The starting design was a helical minibinder that laid its second helix against a thioredoxin family protein from Cyanophyceae.

Target: MVLSVSERTFTKEVLESQVPVLVNFEAPWCGLCHIIKPLLLQFKSQCGEEIKLVEVNADDNFKLSTTYRLKTLPTLLLIQNGIVRKRLEGFRGREDFFAALSEIKDSYTNLPRTYNSTERRLKATTL

Starting binder: SDEEAEELEKEYRKVSKLIDKYYKKLIKALEELEEAKEAGESGEELAKLDDKFWRAQKEYDAAVHERRRIKVLIEMLEQ

Here is the predicted structure of the unmutated complex.
């Protein structure tokens, strides 16, 4: 189960979080969003309590969509200490998606590195 | 204006046709991938079919997103 976050709960659940938060911006009509959700749950299982996973419905939370300048869905933001550290979007395929998640695990958890030295073309936009 | 509304309605219809086209491509790509899985295909063939499916889904999602954007603009003109 992924915690659903809204404009009313975003500050508490994301900006004030004691651990890094991976924010999945999605929408019910977005097919890729449905495809990646179980993959994100598997990723969260691997990361335990070191990374918090939440989702935000971009259609229902227009102020958040505007604030973070969403262009495509899904868009993932890694937020740590209230600051966007990674912006991931425009995934070209399943391998590209997994590579992006592996980098987050290696960079933001104390778990052993599971993915290394892959030349990545990140579509991430640093804020 | 009436001209802006007419143009947006034309774009809405154009994107709707594109969505129908992309939906058919998406379903075909999914069927091909599922058939390959049932046939016991593996390795590079499954990866190629999976990439094809991913791209078809991405195209479909983008077209749906565009149509929703157009609908919002039409509704703004009606206010």
């Amino acid at each position: 189960m992924v915690l659903s976050v809204s404009e009313r709960t975003f500050t508490k659940e994301v900006l004030e979080s004691q651990v890094p938060v991976l924010v999945n911006f999605e929408a019910p009509w977005c097919g890729l969003c449905h495809i990646i959700k179980p993959l994100l749950l598997q990723f969260k299982s691997q990361c335990g309590e070191e990374i918090k996973l939440v989702e935000v419905n971009a259609d229902d939370n227009f102020k958040l969509s505007t604030t973070y300048r969403l262009k495509t869905l899904p868009t993932l933001l890694l937020i740590q200490n209230g600051i966007v550290r990674k912006r991931l979007e425009g995934f070209r395929g399943r391998e590209d998606f997994f590579a992006a998640l592996s980098e987050i695990k290696d960079s933001y958890t104390n778990l052993p590195r599971t993915y290394n030295s892959t030349e990545r073309r990140l579509k991430a936009t640093t804020l | 204006s009436d001209e802006e509304a007419e143009e947006l309605e034309k774009e809405y219809r154009k994107v709707s046709k594109l969505i129908d086209k992309y939906y058919k491509k998406l379903i075909k790509a999914l069927e091909e991938l599922e058939e390959a899985k049932e046939a016991g295909e593996s390795g590079e063939e499954l990866a190629k079919l999976d990439d094809k499916f991913w791209r078809a889904q991405k195209e479909y999602d983008a077209a749906v997103h565009e149509r929703r954007r157009i609908k919002v603009l039409i509704e703004m003109l009606e206010q």

All poses and outcomes here were computed, so they are in silico forecasts of binding, not measurements.

The binder's Trp54 sat in a largely hydrophobic target pocket formed by Leu32, Ile36, Phe91, Gly93, Arg94 and Phe97. Near the middle of the helix, Asp61 hydrogen-bonded to the backbone of target Gly31 and Leu32. Farther along, Val64, His65 and Arg68 gathered around target Trp29. Salt bridges flanked this stretch, from binder Asp50 to target Arg94 and from binder Arg68 to target Asp59. Each round mutated the running best, initially this design, and was compared with it.

Round 1 made Arg68→Lys, where the arginine lay against target Trp29 and paired with Asp59. The predicted effect was strongly negative, and the binder could not be placed reliably. Lysine keeps the charge, so the site probably also needs arginine's reach or its flat guanidinium group, which can lie on a ring while bonding to a carboxylate.

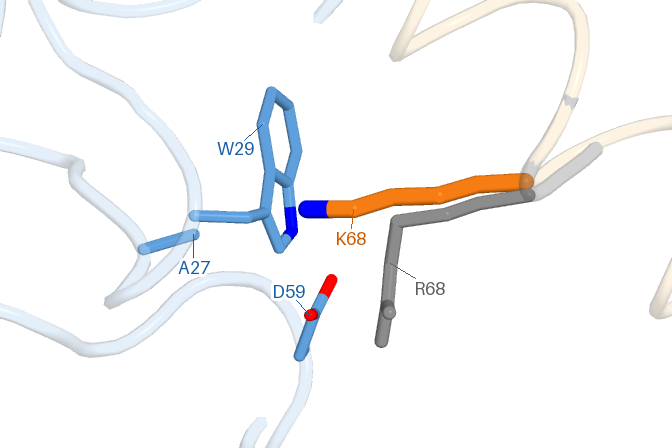
Binder Arg68→Lys overlaid on the earlier pose near target Trp29 and Asp59, with the old side chain gray, the new one orange and target residues blue. Throughout, dashed lines are the polar contacts of just the one model drawn; the text counts only contacts that most of the models share.

Round 2 combined Phe53→Leu, Trp54→Phe, Lys58→Glu and Arg68→Val. Phe53 had touched target Ile35, Lys58 had bonded to the backbone of Gly90 and Phe91, and Trp54 and Arg68 had held the pocket and Asp59. The variant underperformed badly in silico, with no dependable pose. A smaller pocket residue, a charge reversal and a lost salt bridge could each have contributed.

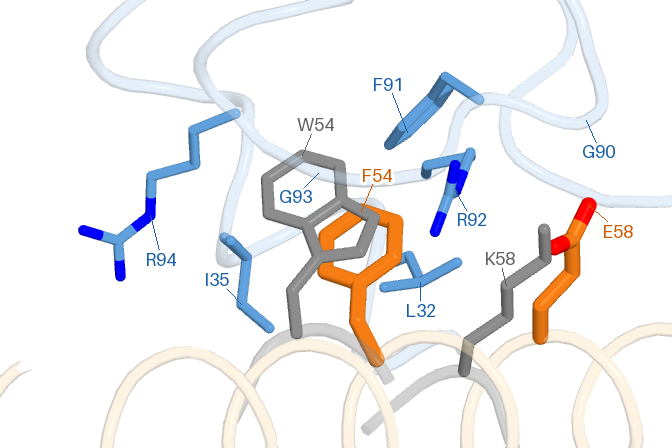
Binder Trp54→Phe and Lys58→Glu near target Leu32, Gly90, Phe91 and Arg94.

Round 3 tried Asp50→Asn, Trp54→Phe, Gln57→Ile and Asp61→Gly. These replaced the partner of target Arg94, the pocket residue, a glutamine lying over Gly31, Leu32 and Ile35, and the aspartate bonded to that backbone. Predicted affinity was far lower, and the pose was uncertain. Glycine offers no side-chain bonds and tends to loosen helices, though it was only one suspect.

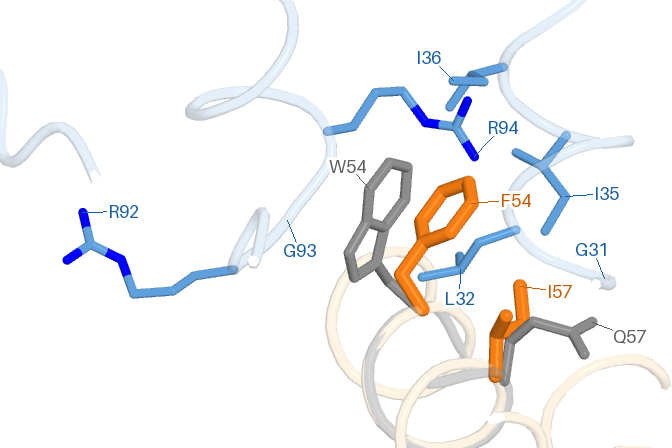
Binder Trp54→Phe and Gln57→Ile overlaid on the earlier pose near target Gly31, Leu32, Ile35 and Ile36.

Round 4 brought Asp51→Asn, Lys58→Thr and His65→Leu. Asp51 had grazed target Gly93 and Arg94, Lys58 had touched Leu32 and bonded to the Gly90–Phe91 backbone, and His65 had met only Trp29. The set was predicted to be advantageous and became the running best.

Leu65 now nestled between target Trp29 and the loop from Leu70 to Leu73. Thr58 kept a bond to the Phe91 backbone, while Asn51 stayed peripheral. Binder Arg55 and Ala62 picked up target Arg92 and Thr72, respectively, although Trp54 lost a backbone bond to Phe91. Leucine's nonpolar fit is a plausible explanation, but it was not tested alone.

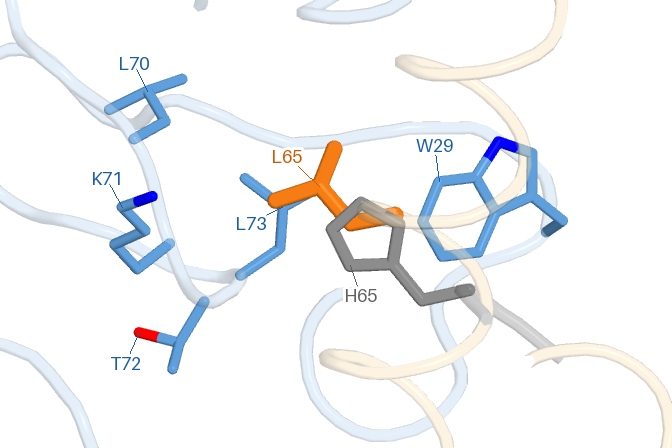
Binder His65→Leu near target Trp29, Leu70, Lys71, Thr72 and Leu73.

Round 5 made Arg69→Gln, at a position resting against target Phe62. The predicted effect was positive, and the mutation was carried forward. Glutamine kept that contact and added a hydrogen bond to the backbone of target Leu70, suggesting that a shorter, neutral amide suited the edge of this loop.

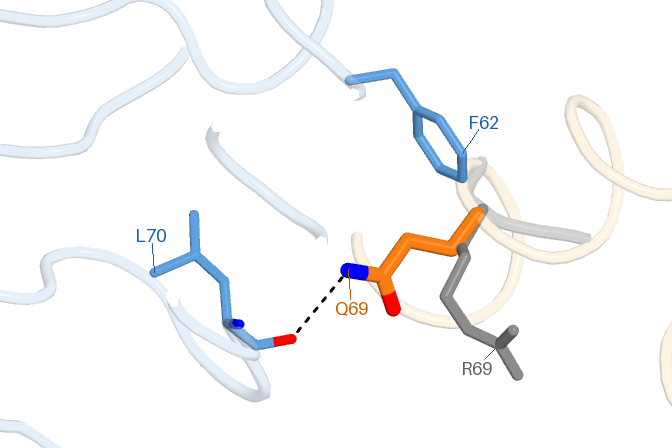
Binder Arg69→Gln near target Phe62 and Leu70.

Round 6 introduced Asp50→Ser, Gln57→Trp and Leu65→Phe, at positions contacting target Arg94, Gly31–Leu32 and the Trp29 groove, respectively. Predicted affinity fell sharply. Ser50 made no lasting contact, Trp57 reached Ile35, and Phe65 traded Thr72 for Ala58. Binder Phe53 lost target Ile35, and Trp54 lost Ile35 and Phe97. The larger rings may have shifted the helix just as a salt bridge was removed.

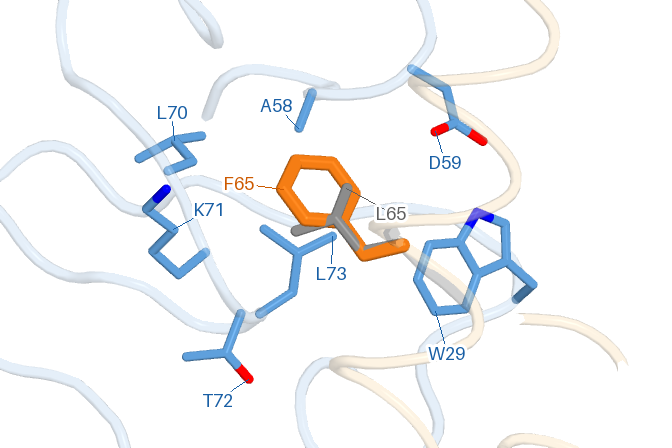
Binder Leu65→Phe near target Trp29, Ala58 and Leu70 to Leu73.

In round 7 the mutations were Asp50→Glu, Phe53→Ile, Gln57→Leu and Val64→Ile. The old residues had touched target Arg94, Ile35, Gly31–Leu32 and Trp29, in that order. The combination was predicted to be tolerated, and the running best stayed. Glu50 kept the salt bridge, Leu57 and Ile64 kept their neighbors, and Ile53 fell out of contact. Preserving the charge and roughly the size at positions 50, 57 and 64 may have been enough.

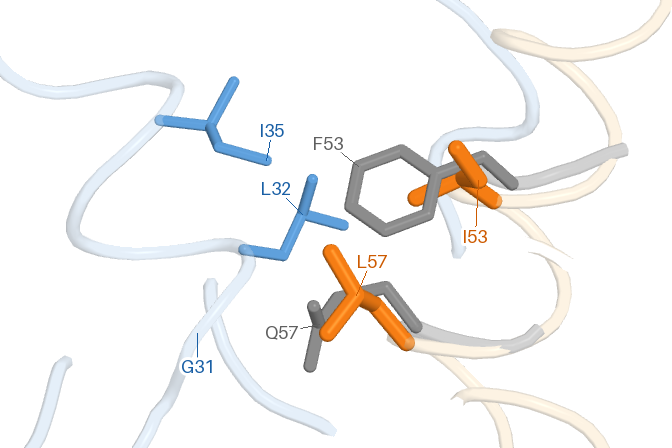
Binder Gln57→Leu and Phe53→Ile near target Gly31, Leu32 and Ile35.

Round 8 joined Ile19→Val, in the first helix and clear of the target, with Phe53→Leu and Asp61→Leu. Phe53 had touched target Ile35, and Asp61 had touched Cys30 and bonded to the Gly31–Leu32 backbone. The predicted effect was heavily negative, with no trustworthy placement. Leucine cannot replace those hydrogen bonds, which may account for part of the drop.

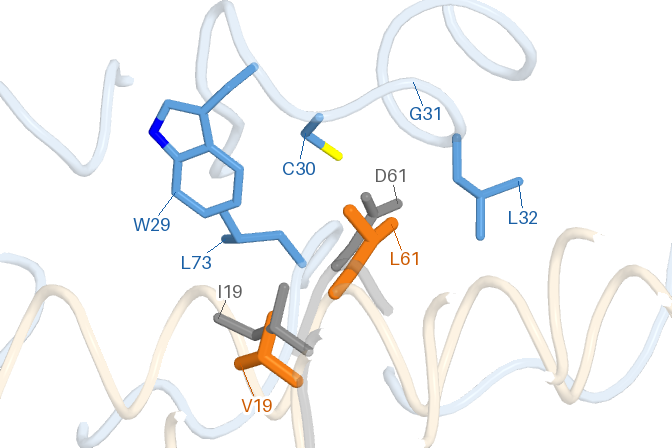
Binder Asp61→Leu and Ile19→Val, with target Trp29, Cys30, Gly31 and Leu32.

Round 9 made Asp50→Val, Asp61→Leu, Arg68→Gln and Gln69→Ser. The original residues had supplied both salt bridges and the bonds to the target backbone at Gly31, Leu32 and Leu70. This was predicted to be severely damaging, and no clear pose emerged. Changing polar anchors along the whole helix probably left little to fix its position.

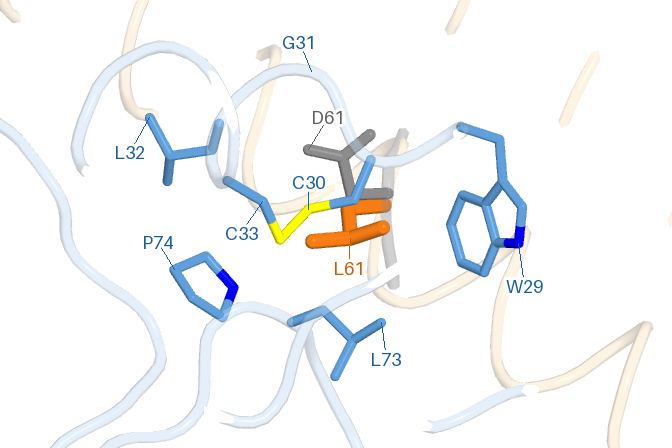
Binder Asp61→Leu overlaid on the earlier pose near target Trp29, Cys30, Gly31 and Leu32.

Round 10 used Trp54→Phe in the pocket, Leu65→Val in the groove by target Trp29, and Arg68→Val opposite Asp59. The design underperformed by a wide margin in silico and lacked a credible pose. Each replacement was smaller, so poorer filling and the missing charge pair are likely, though inseparable, causes.

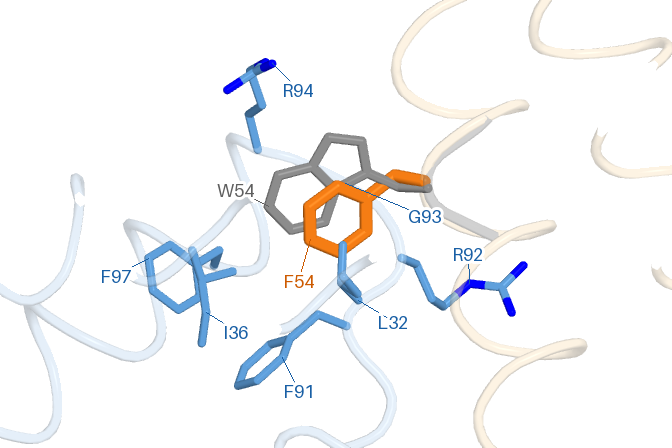
Binder Trp54→Phe overlaid on the earlier pose near target Leu32, Ile36, Phe91 and Phe97.

Round 11 tested Glu6→Arg, at a first-helix position with no regular target contact. Predicted affinity was essentially unchanged, and the mutation was not kept. The arginine also stayed clear of the target, presumably too distant for the reversed charge to matter.

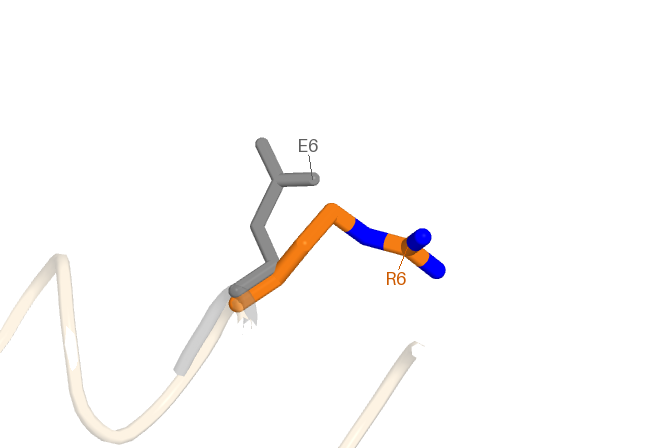
Binder Glu6→Arg, with no target residue close enough to draw.

Round 12 made Gln57→Tyr, Val64→Tyr and Arg68→Tyr. Gln57 had covered target Gly31 and Leu32, the other two had flanked Trp29, and Arg68 had also paired with Asp59. Predicted affinity was much lower, and the binder's placement was unresolved. The rings may have crowded Trp29, and tyrosine could not preserve the salt bridge.

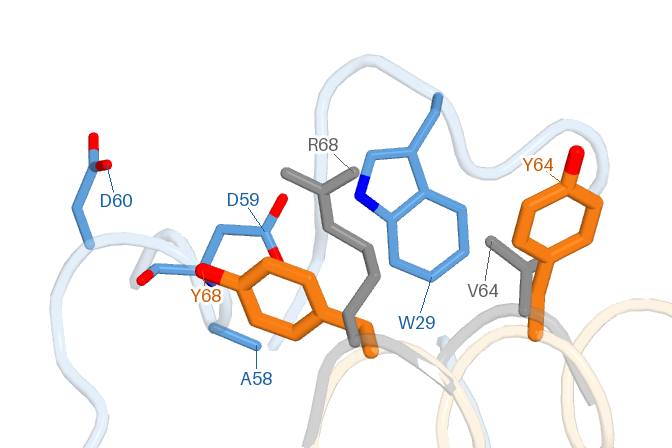
Binder Arg68→Tyr and Val64→Tyr overlaid on the earlier pose near target Trp29 and Asp59.

Round 13 combined Phe53→Leu, Thr58→Gly, Ala62→Phe and Leu65→Met. These positions had met target Ile35, Gly90–Phe91, Thr72 and the Trp29 groove, respectively. The variant underperformed in silico. Leu53 lost contact, Gly58 gave up the bond to Phe91, the new phenylalanine only brushed Lys71 and Thr72, and Met65 no longer reached Leu70. Binder Trp54 regained its backbone bond, but the fit appeared looser overall.

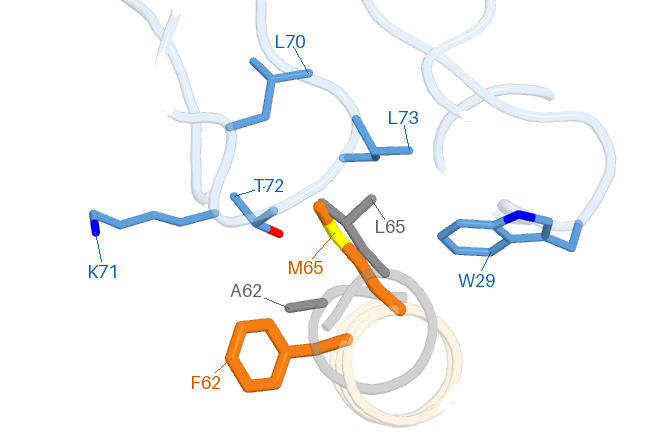
Binder Leu65→Met and Ala62→Phe near target Trp29 and Leu70 to Leu73.

Round 14 tried Ala47→His, Phe53→Val, Trp54→Leu and Arg68→Tyr. Ala47 had no settled target contact, while the others had engaged Ile35, the pocket and Trp29 with Asp59. The mutations were predicted to be very damaging, and no convincing pose was found. Leucine probably underfilled the pocket, although the simultaneous loss of Arg68 prevented a clean reading.

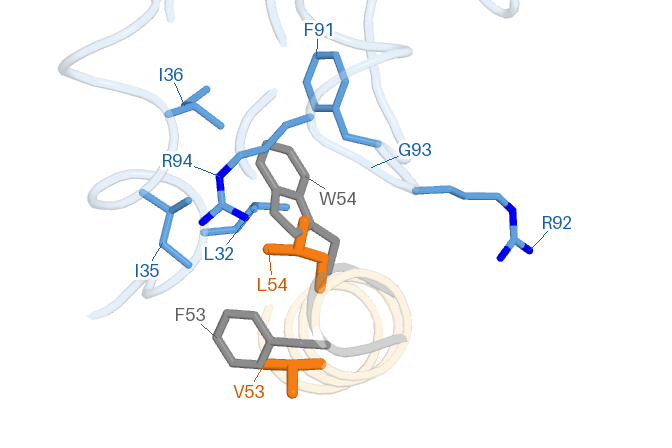
Binder Trp54→Leu and Phe53→Val near target Leu32, Ile35, Ile36 and Phe91.

Round 15 isolated Phe53→Leu, where the ring had leaned on target Ile35. The predicted effect was negative. Leucine lost that contact, and binder Thr58 lost its hold on target Gly90 and Phe91. The ring may help seat the helix, but contacts do not fully explain the result, since Ile53 had also lost Ile35 in the tolerated set of round 7.

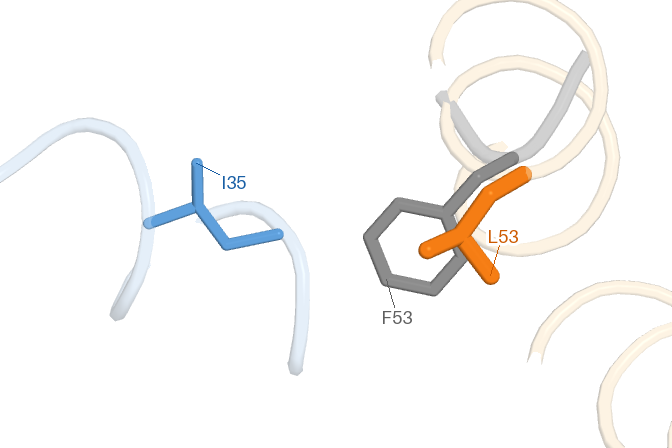
Binder Phe53→Leu near target Ile35.

Round 16 made Glu9→Lys, Gln57→Met, Asp61→Tyr and Glu66→Arg. Neither glutamate had engaged the target consistently. Gln57 had touched target Gly31 and Leu32, and Asp61 had bonded to their backbone while touching Cys30. The variant outperformed the running best in silico and replaced it.

Tyr61 spread across target Trp29 through Leu32 while keeping a hydrogen bond to Gly31, and Met57 lay on Leu32 and Ile35. Binder Phe53 and Trp54 both let go of Ile35, and Thr58 gained a bond from its backbone to target Thr72. Lys9 and Arg66 stayed out of contact. Tyrosine may suit this site because it adds surface and still hydrogen-bonds, unlike the glycine and leucine tried earlier, but the credit belongs to the whole set.

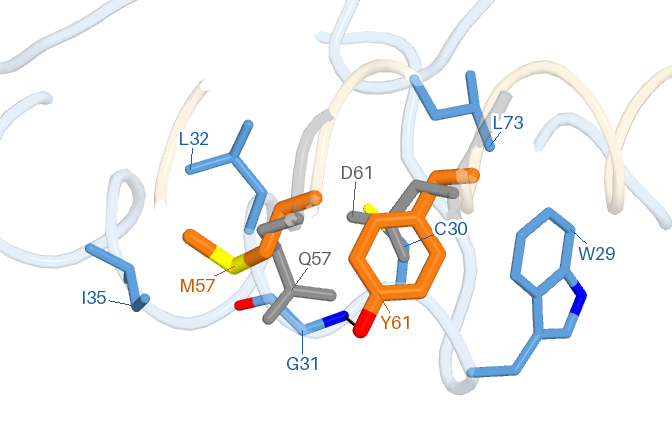
Binder Asp61→Tyr and Gln57→Met near target Trp29 to Leu32 and Ile35.

Round 17 made Arg55→Gln, where the arginine lay against target Arg92. The predicted effect was neutral, and the running best kept its arginine. Glutamine held the same contact, suggesting that the neighboring positive charges had cost little.

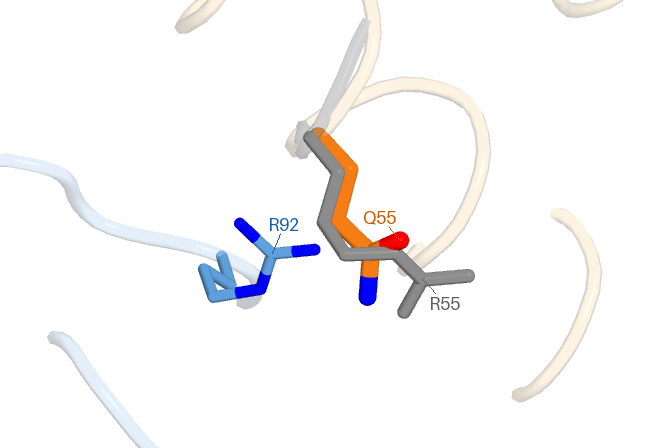
Binder Arg55→Gln near target Arg92.

Round 18 brought Asp50→Gln, Met57→Glu and Val64→Trp, at positions that had paired with target Arg94, covered Leu32 and Ile35, and touched Trp29. Predicted affinity dropped steeply, and the pose became unreliable. A lost salt bridge, a carboxylate on a nonpolar patch and added bulk beside Trp29 were all possible causes.

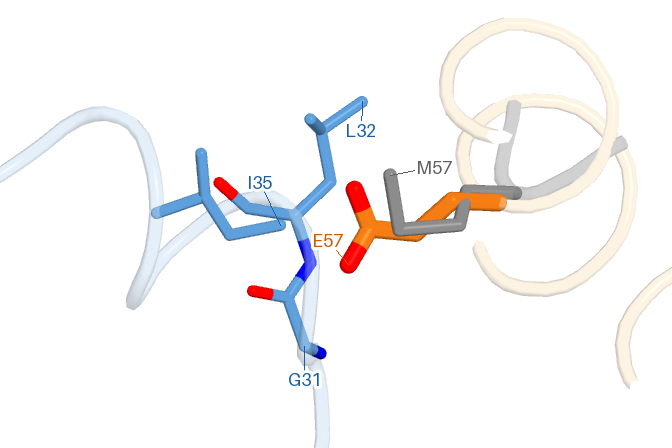
Binder Met57→Glu overlaid on the earlier pose near target Gly31, Leu32 and Ile35.

Round 19 tested Arg68→His, at the residue spanning target Trp29 and Asp59. It was predicted to be damaging. Histidine hydrogen-bonded to Asp59 but formed no salt bridge, and both it and binder Leu65 lost touch with Trp29. As with lysine, the result suggests that this site favors arginine's combination of length, charge and flat shape.

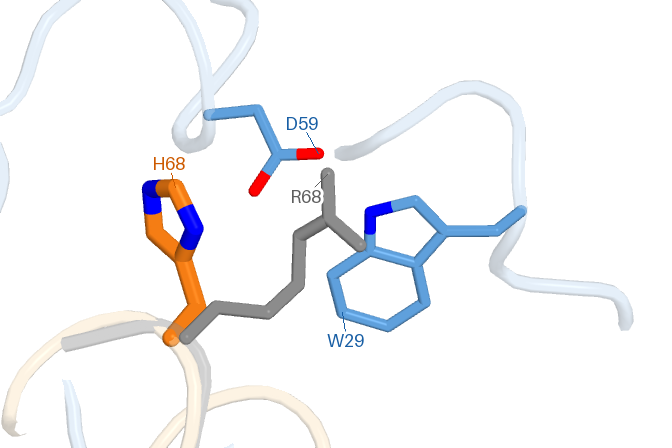
Binder Arg68→His near target Trp29 and Asp59.

The best design overall came from round 16 and carried Glu9→Lys, Asp51→Asn, Gln57→Met, Lys58→Thr, Asp61→Tyr, His65→Leu, Glu66→Arg and Arg69→Gln. It far outperformed the start in silico, and its interface was modelled with confidence.

Final binder: SDEEAEELKKEYRKVSKLIDKYYKKLIKALEELEEAKEAGESGEELAKLDNKFWRAMTEYYAAVLRRRQIKVLIEMLEQ

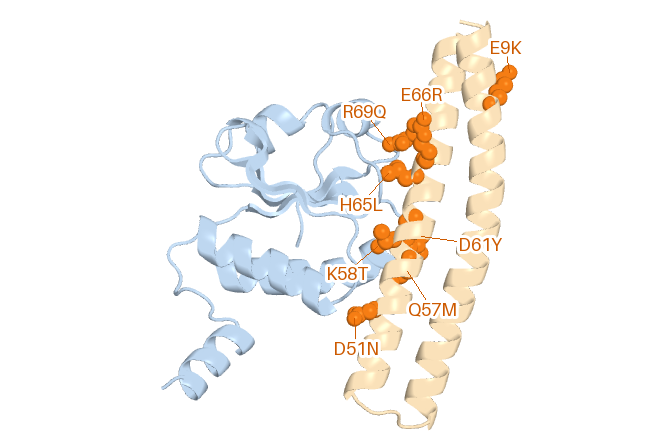
The final complex, with the target pale blue, the binder pale orange and side chains that differ from the start as orange spheres.

For this target, the predictions favored a helix with nonpolar packing along its middle and a salt bridge on either side. Arg68, against target Trp29 and Asp59, had the clearest support, since both single replacements lowered predicted affinity. An acid at binder position 50, either aspartate or glutamate, suited target Arg94. Trp54 filled the pocket by Leu32 and Phe97, and every variant that shrank it fared badly, though always alongside other mutations. Phenylalanine was preferred to leucine at position 53, even though it made no steady contact in the final design.

Between the salt bridges, the favored binder had Met57 over target Leu32 and Ile35, Thr58 bonded to the Phe91 backbone, Tyr61 covering Trp29 to Leu32 and bonded to Gly31, and Leu65 between Trp29 and the Leu70 loop. Gln69 bonded to that loop and to target Ser65, and it joined binder Val72, Leu73 and Met76 around target Phe62. Positions 6 and 55 each accepted a change of charge. The predictions argued against replacing Arg68 and, less directly because mutations came in groups, against removing the acid at 50, placing one at 57, leaving 61 unable to hydrogen-bond, or putting large rings at 57, 64 or 65.